Q: The target is a winged helix-turn-helix transcriptional regulator from Rhodobacterales.

Target sequence: MTRADKLKVPEQRLHDPTRQRDGTEILDIDHYAPFLLNAVSSAWGRKTSAIYRRDFGLGLTDWRVLSMLNIEPGITASRICDVIRMDKAAVSRSLKTLLEMEHLRYEQPSGDPRKRVWWLSDLGLKVHAQILDVALGCENELVGGIDPNDLDVFLRVMRQMLTNIDPK

Starting antibody Fv: VH: EVQLVESGGGLVQPDGSLRLSCAVSGYDINNSFTVNWIRQTPGKGLEWVASVNPMDSTTYNPSVKGRITISRDGSKNTFYLQMNSLRAEDTAVYYCAKREVTEDGLAFDVWGQGTLVTVSS VL: DIQLTQSPSSLSASVGDRVTITCRASKSLSKYRLNFLNWYQQKPGRAPKLLIYAASVLQSGVPSRFSGSGSGTDFTLTISSLQPEDFATYYCQQMLVPPYTFGQGTKVEIK

A model of the two together, with the target as the first chain:
């Protein structure tokens, strides 16, 4: 960290992301946005993963794959990997698990494994709807007691942060 | 319409081997298709034997573990049941059946007519 | 393994009678708020035919006089008005976990 890094702190912030301790500049975790983002995300993931495993026998990767196929059916494993930002080995294991549980089906034109496209089965759609109800209930708890206008502002700010670091 | 036709049954001596076939028409098994083998002894009930899913994951009844292998050939649209070390208690009519997946559950919705395996004493 | 016990093992009834067959599972067949219990009809020399799946859902092409009910461990197949073509053996079957198991069968004879 250099002098230039110190100059990157916005002068117009109401609260600095750092404070002093014995002459040393340290992070103020209550006002350092990346810490709060990670803390909320990690707590959410831990809670929801425990529920999905207990009630449906599914891990978080499995839920992400089911959700992706509900959003965009008839896609390849490569497309799933790209969208949910997970490695191919993890997605492949999840696809096998979900297929063994009869939550998925696929079509494989000309018998070519590289052309295989995936769908939720009819049972998978039913199970996904039940998990979605739980997921929405958990999301209601997460945002409970937040003023609706503040929640809208928060979501807008989150999308802007994403654009700032991953513009597209 | 999906149809299943078993073949390969017959008379076999104890400790012999036999391969049963289940030919599928009306559906390309290179897509998702899960097949089950179910057997029925004369005058007795039904016993599930084995299944294979579209990714070649296999499951066997413990009663036949180590003696029976289920497989498929996508180029011939056919499933197989390889039976080794046959015993008198393996005498049965062997059915192949399609496992159907619906929003309400799972069932064996399409069955073949069966093929008889007789293990001589 | 999940055992399925049917009652009765056999019965005789007249055309037009209401017939009830029960199936009891050694463990609950409920998952995802569904019941993984099926009913099959088998006539002599023929393959089994699916009648009802998920305890209560009538398979396409099956007459409406057949119905299923129950949940958890206790299930019932009902034929509301027995017809001559209903002479058969009826099997319940669980599809929750391997090994997938069948009841011992109930033979229905028509007089």
């Amino acid at each position: 960290m250099t002098r230039a890094d110190k100059l990157k702190v916005p002068e117009q912030r109401l609260h600095d992301p750092t404070r002093q301790r014995d002459g040393t500049e340290i992070l103020d975790i209550d006002h350092y946005a990346p810490f709060l983002l990670n803390a909320v995300s990690s707590a959410w993931g831990r809670k929801t993963s425990a529920i999905y495993r207990r009630d449906f026998g599914l891990g978080l990767t499995d839920w992400r794959v089911l959700s992706m196929l509900n959003i965009e059916p008839g896609i390849t494993a490569s497309r799933i990997c790209d969208v949910i930002r997970m490695d191919k080995a993890a997605v492949s294991r999840s696809l096998k698990t979900l297929l063994e549980m009869e939550h998925l089906r696929y079509e494989q034109p000309s018998g070519d494994p590289r052309k295989r496209v995936w769908w939720l089965s009819d049972l998978g759609l039913k199970v996904h709807a039940q998990i979605l109800d739980v997921a929405l209930g958990c999301e209601n708890e997460l945002v409970g007691g937040i003023d609706p206008n503040d929640l809208d502002v928060f979501l807008r700010v989150m999308r802007q942060m994403l654009t700032n670091i991953d513009p597209k | 319409e999906v149809q299943l036709v078993e073949s390969g049954g017959g008379l076999v001596q104890p400790d012999g081997s036999l391969r049963l076939s289940c030919a599928v028409s009306g559906y390309d098994i290179n897509n998702s298709f899960t097949v089950n083998w179910i057997r029925q002894t004369p005058g007795k009930g039904l016993e599930w034997v084995a299944s294979v899913n579209p990714m070649d994951s296999t499951t066997y009844n413990p009663s036949v573990k180590g003696r029976i292998t289920i497989s498929r050939d996508g180029s011939k649209n056919t499933f197989y049941l390889q039976m080794n070390s046959l015993r008198a208690e393996d005498t049965a009519v062997y059915y192949c059946a399609k496992r159907e997946v619906t929003e309400d559950g799972l069932a064996f919705d399409v069955w073949g007519q069966g093929t008889l395996v007789t293990v001589s004493s | 393994d999940i055992q399925l016990t049917q009652s009765p093992s056999s019965l005789s009834a007249s055309v037009g009678d209401r017939v009830t067959i029960t199936c009891r599972a050694s463990k609950s067949l409920s998952k995802y708020r569904l019941n993984f219990l099926n009913w099959y009809q088998q006539k002599p020399g023929r393959a089994p035919k699916l009648l009802i799946y998920a305890a209560s859902v009538l398979q396409s092409g099956v007459p409406s006089r057949f119905s299923g009910s129950g949940s958890g461990t206790d299930f019932t197949l009902t034929i509301s008005s027995l017809q001559p073509e209903d002479f058969a053996t009826y099997y319940c079957q669980q599809m929750l976990v391997p090994p997938y198991t069948f009841g011992q069968g109930t033979k229905v004879e028509i007089k």

A: All structures and binding effects here are predicted, not measured.

Q: Numbering each chain sequentially, with H: for heavy, L: for light and no prefix for the target, what does L:R33K in CDR-L1 do?

A: Predicted affinity is essentially unchanged, so the starting design remains the running best. Either positively charged side chain only grazes Gln130.

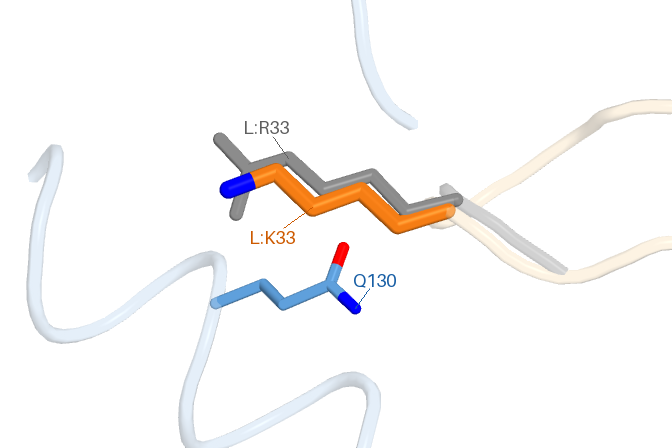
L:R33K near Gln130, with the old side chain gray, the new one orange and target residues blue. The close-ups each come from a single predicted structure, whose polar contacts are dashed; the description keeps to bonds found in a majority of the models.

Q: What if L:R33K comes with H:D104N in CDR-H3?

A: Predicted affinity rises, and both replacements enter the running best. H:Asp104 forms a salt bridge with Lys126, whereas neutral H:Asn104 has no lasting contact. Elsewhere, H:Ser32 gains packing against Tyr106. Since L:R33K alone changes little, H:D104N is probably responsible, though the contacts do not explain why giving up a salt bridge would help.

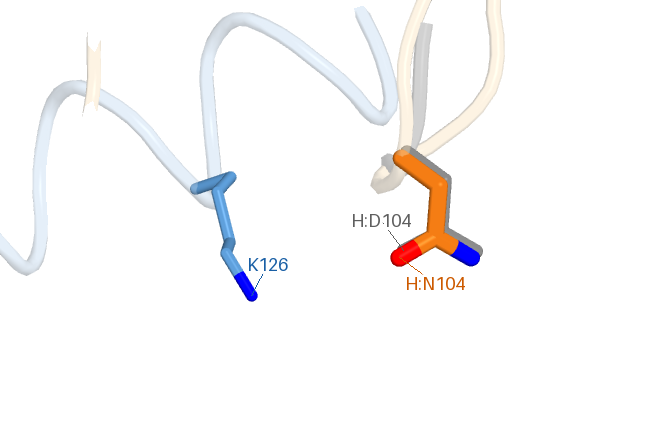
H:D104N beside Lys126.

Q: How does H:M55H in CDR-H2 fare?

A: It is a poorer predicted binder and is dropped. Histidine keeps methionine's contacts with Lys96, Leu99 and Trp118, and adds a hydrogen bond to Arg116. A flexible, nonpolar chain may fit this largely hydrophobic patch better than a polar ring.

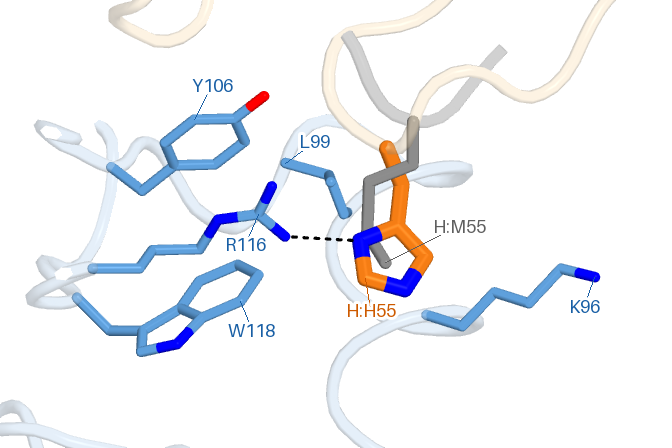
H:M55H among Lys96, Leu99, Tyr106, Arg116 and Trp118.

Q: What about H:N30D in CDR-H1 with H:P54E in CDR-H2?

A: Predicted affinity falls sharply, and neither is kept. The complex cannot be modelled reliably, so the new contacts are unknown. In the running best, H:Asn30 brushes Tyr106 and Gln108, while H:Pro54 rests against Leu99 and Tyr106, its backbone hydrogen-bonding to the latter. A charge may be costly beside those two side chains, but the replacements cannot be separated.

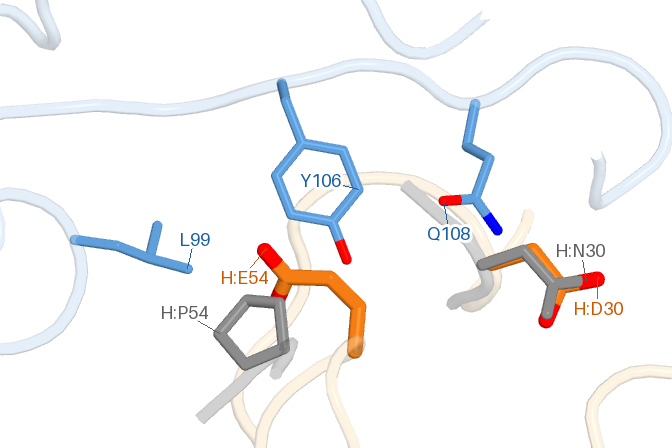
H:P54E and H:N30D near Leu99, Tyr106 and Gln108.

Q: And H:N31Y, H:V101L and L:Y32W together?

A: This is a much poorer predicted binder, of uncertain placement, and is discarded. Beforehand, H:Asn31 touches Glu107 and hydrogen-bonds to Gln108's backbone, H:Val101 meets Glu102, and L:Tyr32 lies against Phe56, His103 and Val127. All three side chains grow, so crowding is plausible.

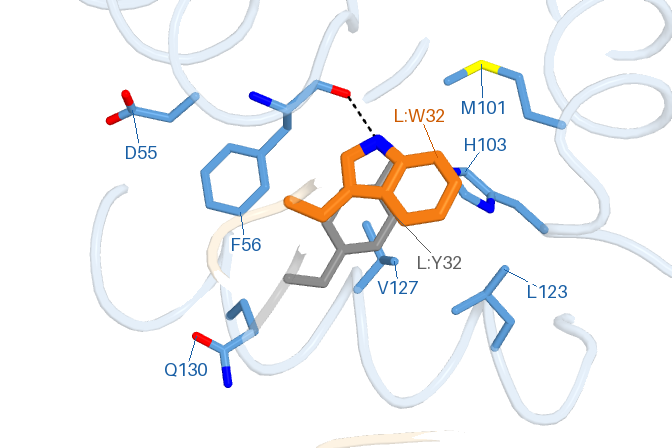
L:Y32W near Phe56, His103, Val127 and Gln130.

Q: What comes of H:V101R, H:L106V and L:Y32F?

A: Predicted affinity falls steeply, with no trustworthy binding geometry, so the running best stands. H:Val101 and H:Leu106 both contact Glu102, and the leucine also reaches Leu123. Arginine might pair with the glutamate but needs room, valine shortens the reach, and phenylalanine lacks tyrosine's hydroxyl. Any of these could matter.

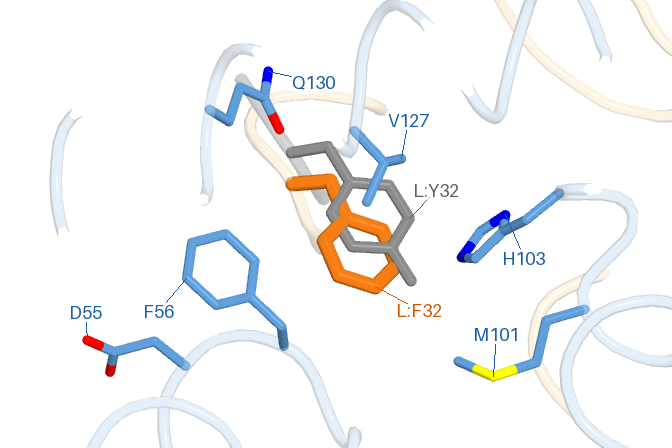
L:Y32F near Phe56, His103, Val127 and Gln130.

Q: What does H:P54G do alone?

A: It makes a better predicted binder and becomes the running best. Proline's packing against Leu99 and Tyr106 disappears, but the backbone hydrogen bond to Tyr106 survives. Glycine may let the loop settle more comfortably against the target's strand.

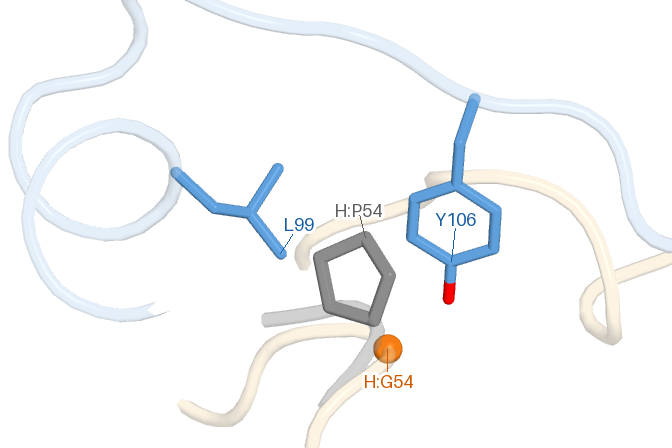
H:P54G beside Leu99 and Tyr106.

Q: How do H:S32R, H:T34I and L:L34F fare?

A: Predicted affinity falls a long way, leaving the binding mode unresolved, and none is retained. H:Ser32 normally nestles against Arg105 and Tyr106, hydrogen-bonding to Tyr106's backbone through both its hydroxyl and its own backbone. H:Thr34 hydrogen-bonds to Glu102, and L:Leu34 leans on Lys126. Losing both hydroxyls could hurt, as could adding bulk or placing a positive charge beside Arg105.

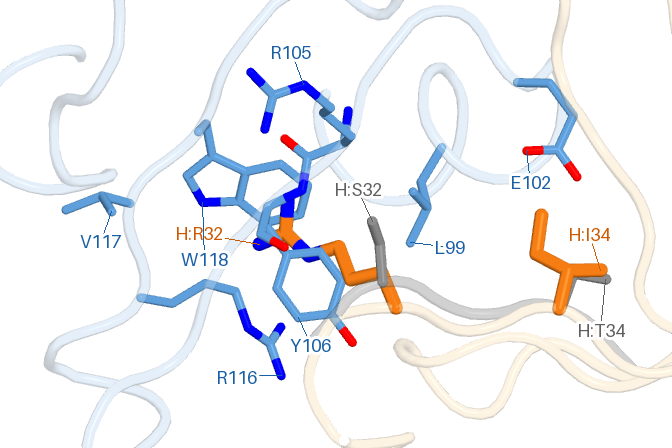
H:S32R and H:T34I, laid onto the earlier design's pose, near Glu102, Arg105 and Tyr106.

Q: What about H:E103Y, H:N104L and L:Y32W?

A: The variant is a far poorer predicted binder, cannot be docked with certainty, and is set aside. The original H:Glu103 contacts Asp122, and H:Asn104 skims Lys126. Tryptophan again appears in a losing combination and may overfill L:Tyr32's site, but it is not isolated.

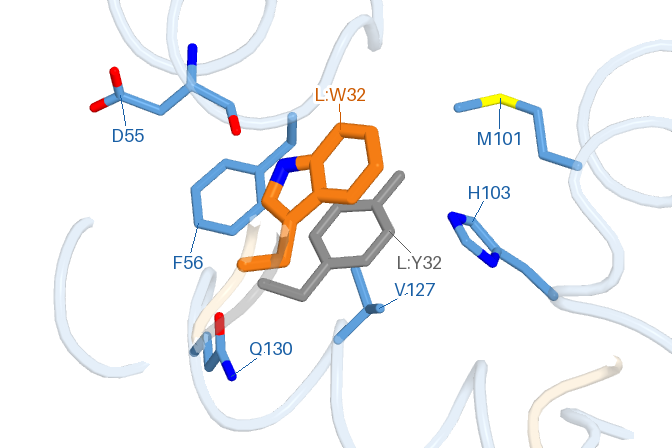
L:Y32W, laid onto the earlier design's pose, near Phe56, His103 and Val127.

Q: And H:S32V, H:N53L and H:E103S?

A: Predicted affinity falls substantially, so the running best holds. Valine keeps serine's packing and backbone pairing with Tyr106 but cannot make its side-chain hydrogen bond. Contact at H:53 moves from Leu99 to Glu100, putting a nonpolar leucine against an acid, while H:Ser103 still touches Asp122. H:Met55 takes over H:Gly54's backbone bond to Tyr106 and leaves Lys96. The missing hydroxyl is one plausible cause.

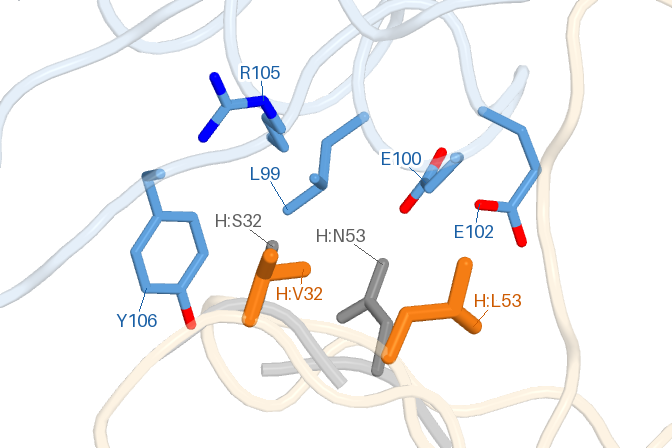
H:S32V and H:N53L near Leu99, Glu100, Arg105 and Tyr106.

Q: What does H:N104Y do?

A: Predicted affinity stays about level, and asparagine is retained. It only skims Lys126, and tyrosine finds no stable partner, suggesting that this position contributes little here.

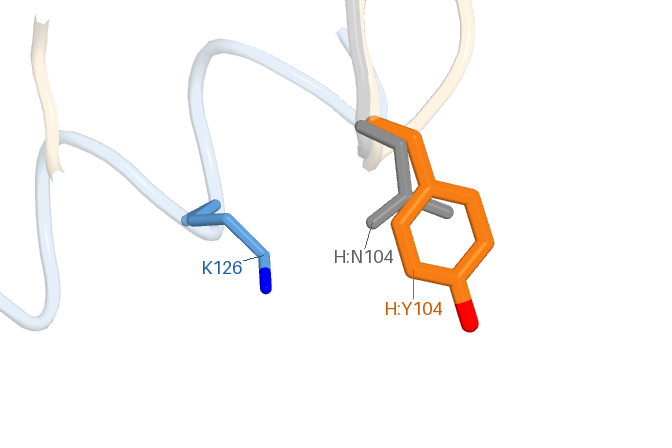
H:N104Y near Lys126.

Q: How about H:S57R, L:Y32A and L:L34I?

A: A much poorer predicted binder results, and it is not carried forward. Arginine trades serine's hydrogen bond to Glu100 for a salt bridge, and H:Met55 gains contact with Tyr106. Alanine keeps the backbone bond to Gln130 but loses the ring's contacts with Phe56, His103 and Val127, while isoleucine leaves Lys126 and merely brushes Leu123. The lost light-chain packing probably outweighs any gain.

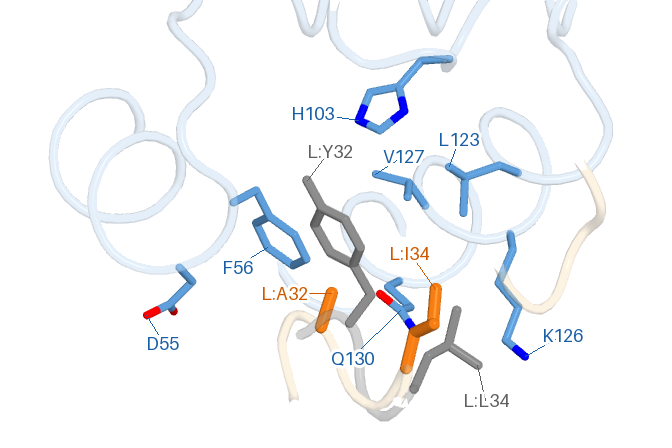
L:Y32A and L:L34I near Phe56, His103, Leu123, Lys126 and Val127.

Q: What happens with H:S32G and L:K33R?

A: Predicted affinity falls heavily, and both are dropped. Glycine gives up both hydrogen bonds to Tyr106 and the packing against Arg105, and neighboring H:Asn31 loses Glu107. L:33 still only grazes Gln130, and that exchange makes little difference in the starting design, so losing the serine is the likely cause.

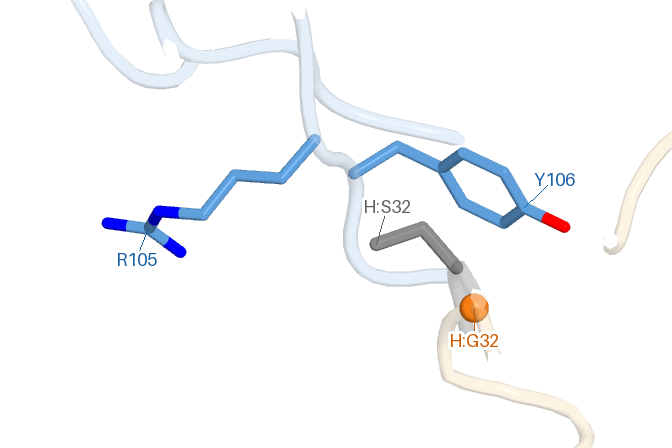
H:S32G beside Arg105 and Tyr106.

Q: And H:V35A, H:N53Q and H:A107P?

A: Predicted affinity rises, and all three join the running best. Where H:Asn53 rests on Leu99, the longer glutamine hydrogen-bonds to the backbones of Leu99 and Glu100 and lies against Glu100. H:35 and H:107 make no sustained target contact before or after, but could alter loop shape. H:Asn104 gains a hydrogen bond to Lys126 and H:Leu106 gains contact with Leu123, while H:Gly54 loses its bond to Tyr106. Glutamine offers the most direct explanation, though no variant isolates it.

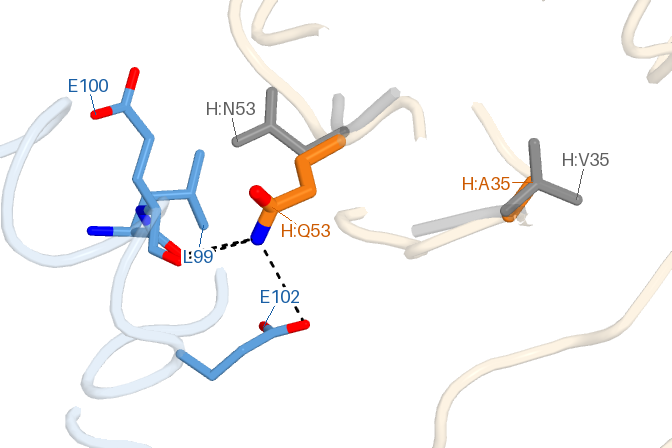
H:N53Q and H:V35A near Leu99, Glu100 and Glu102.

Q: Which design is best overall?

A: That one, a far better predicted binder than the start, with a confidently modelled interface. It carries H:V35A, H:N53Q, H:P54G, H:D104N, H:A107P and L:R33K.

Final sequence: VH: EVQLVESGGGLVQPDGSLRLSCAVSGYDINNSFTANWIRQTPGKGLEWVASVQGMDSTTYNPSVKGRITISRDGSKNTFYLQMNSLRAEDTAVYYCAKREVTENGLPFDVWGQGTLVTVSS VL: DIQLTQSPSSLSASVGDRVTITCRASKSLSKYKLNFLNWYQQKPGRAPKLLIYAASVLQSGVPSRFSGSGSGTDFTLTISSLQPEDFATYYCQQMLVPPYTFGQGTKVEIK

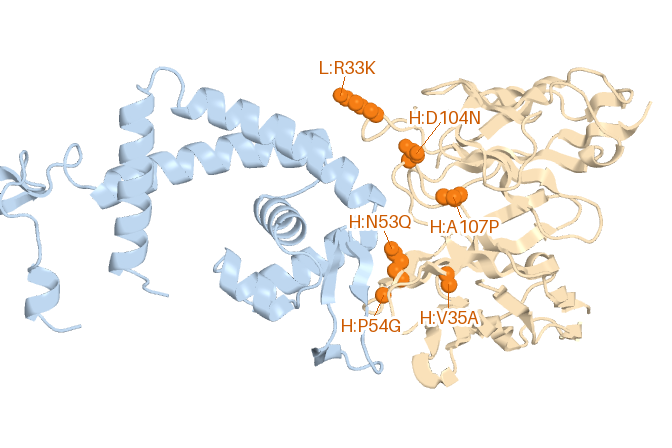
The final complex, with the target pale blue, the binder pale orange and side chains that differ from the start as orange spheres.

Q: What does this target want from a binder?

A: The predictions favor a small hydroxyl-bearing residue at H:32, where serine bonds to Tyr106's backbone with H:Asn31 alongside. In CDR-H2 they favor glycine over proline at H:54, flexible methionine at H:55 against Leu99 and Trp118, and probably glutamine at H:53. Glu102 is held by H:Thr34's hydrogen bond, H:Arg99's salt bridge, and packing from H:Val101 and H:Leu106. The light chain supplies tyrosine at L:32 against Phe56, His103 and Val127, and leucine at L:34 against Lys126. L:33 accepts either lysine or arginine, and H:104 appears to prefer neutral asparagine or tyrosine to aspartate.

The predictions argue against histidine at H:55 and, on evidence from combined replacements, against changing H:Ser32 or L:Tyr32 or enlarging several contact residues at once. An extra hydrogen bond or salt bridge does not by itself ensure higher predicted affinity.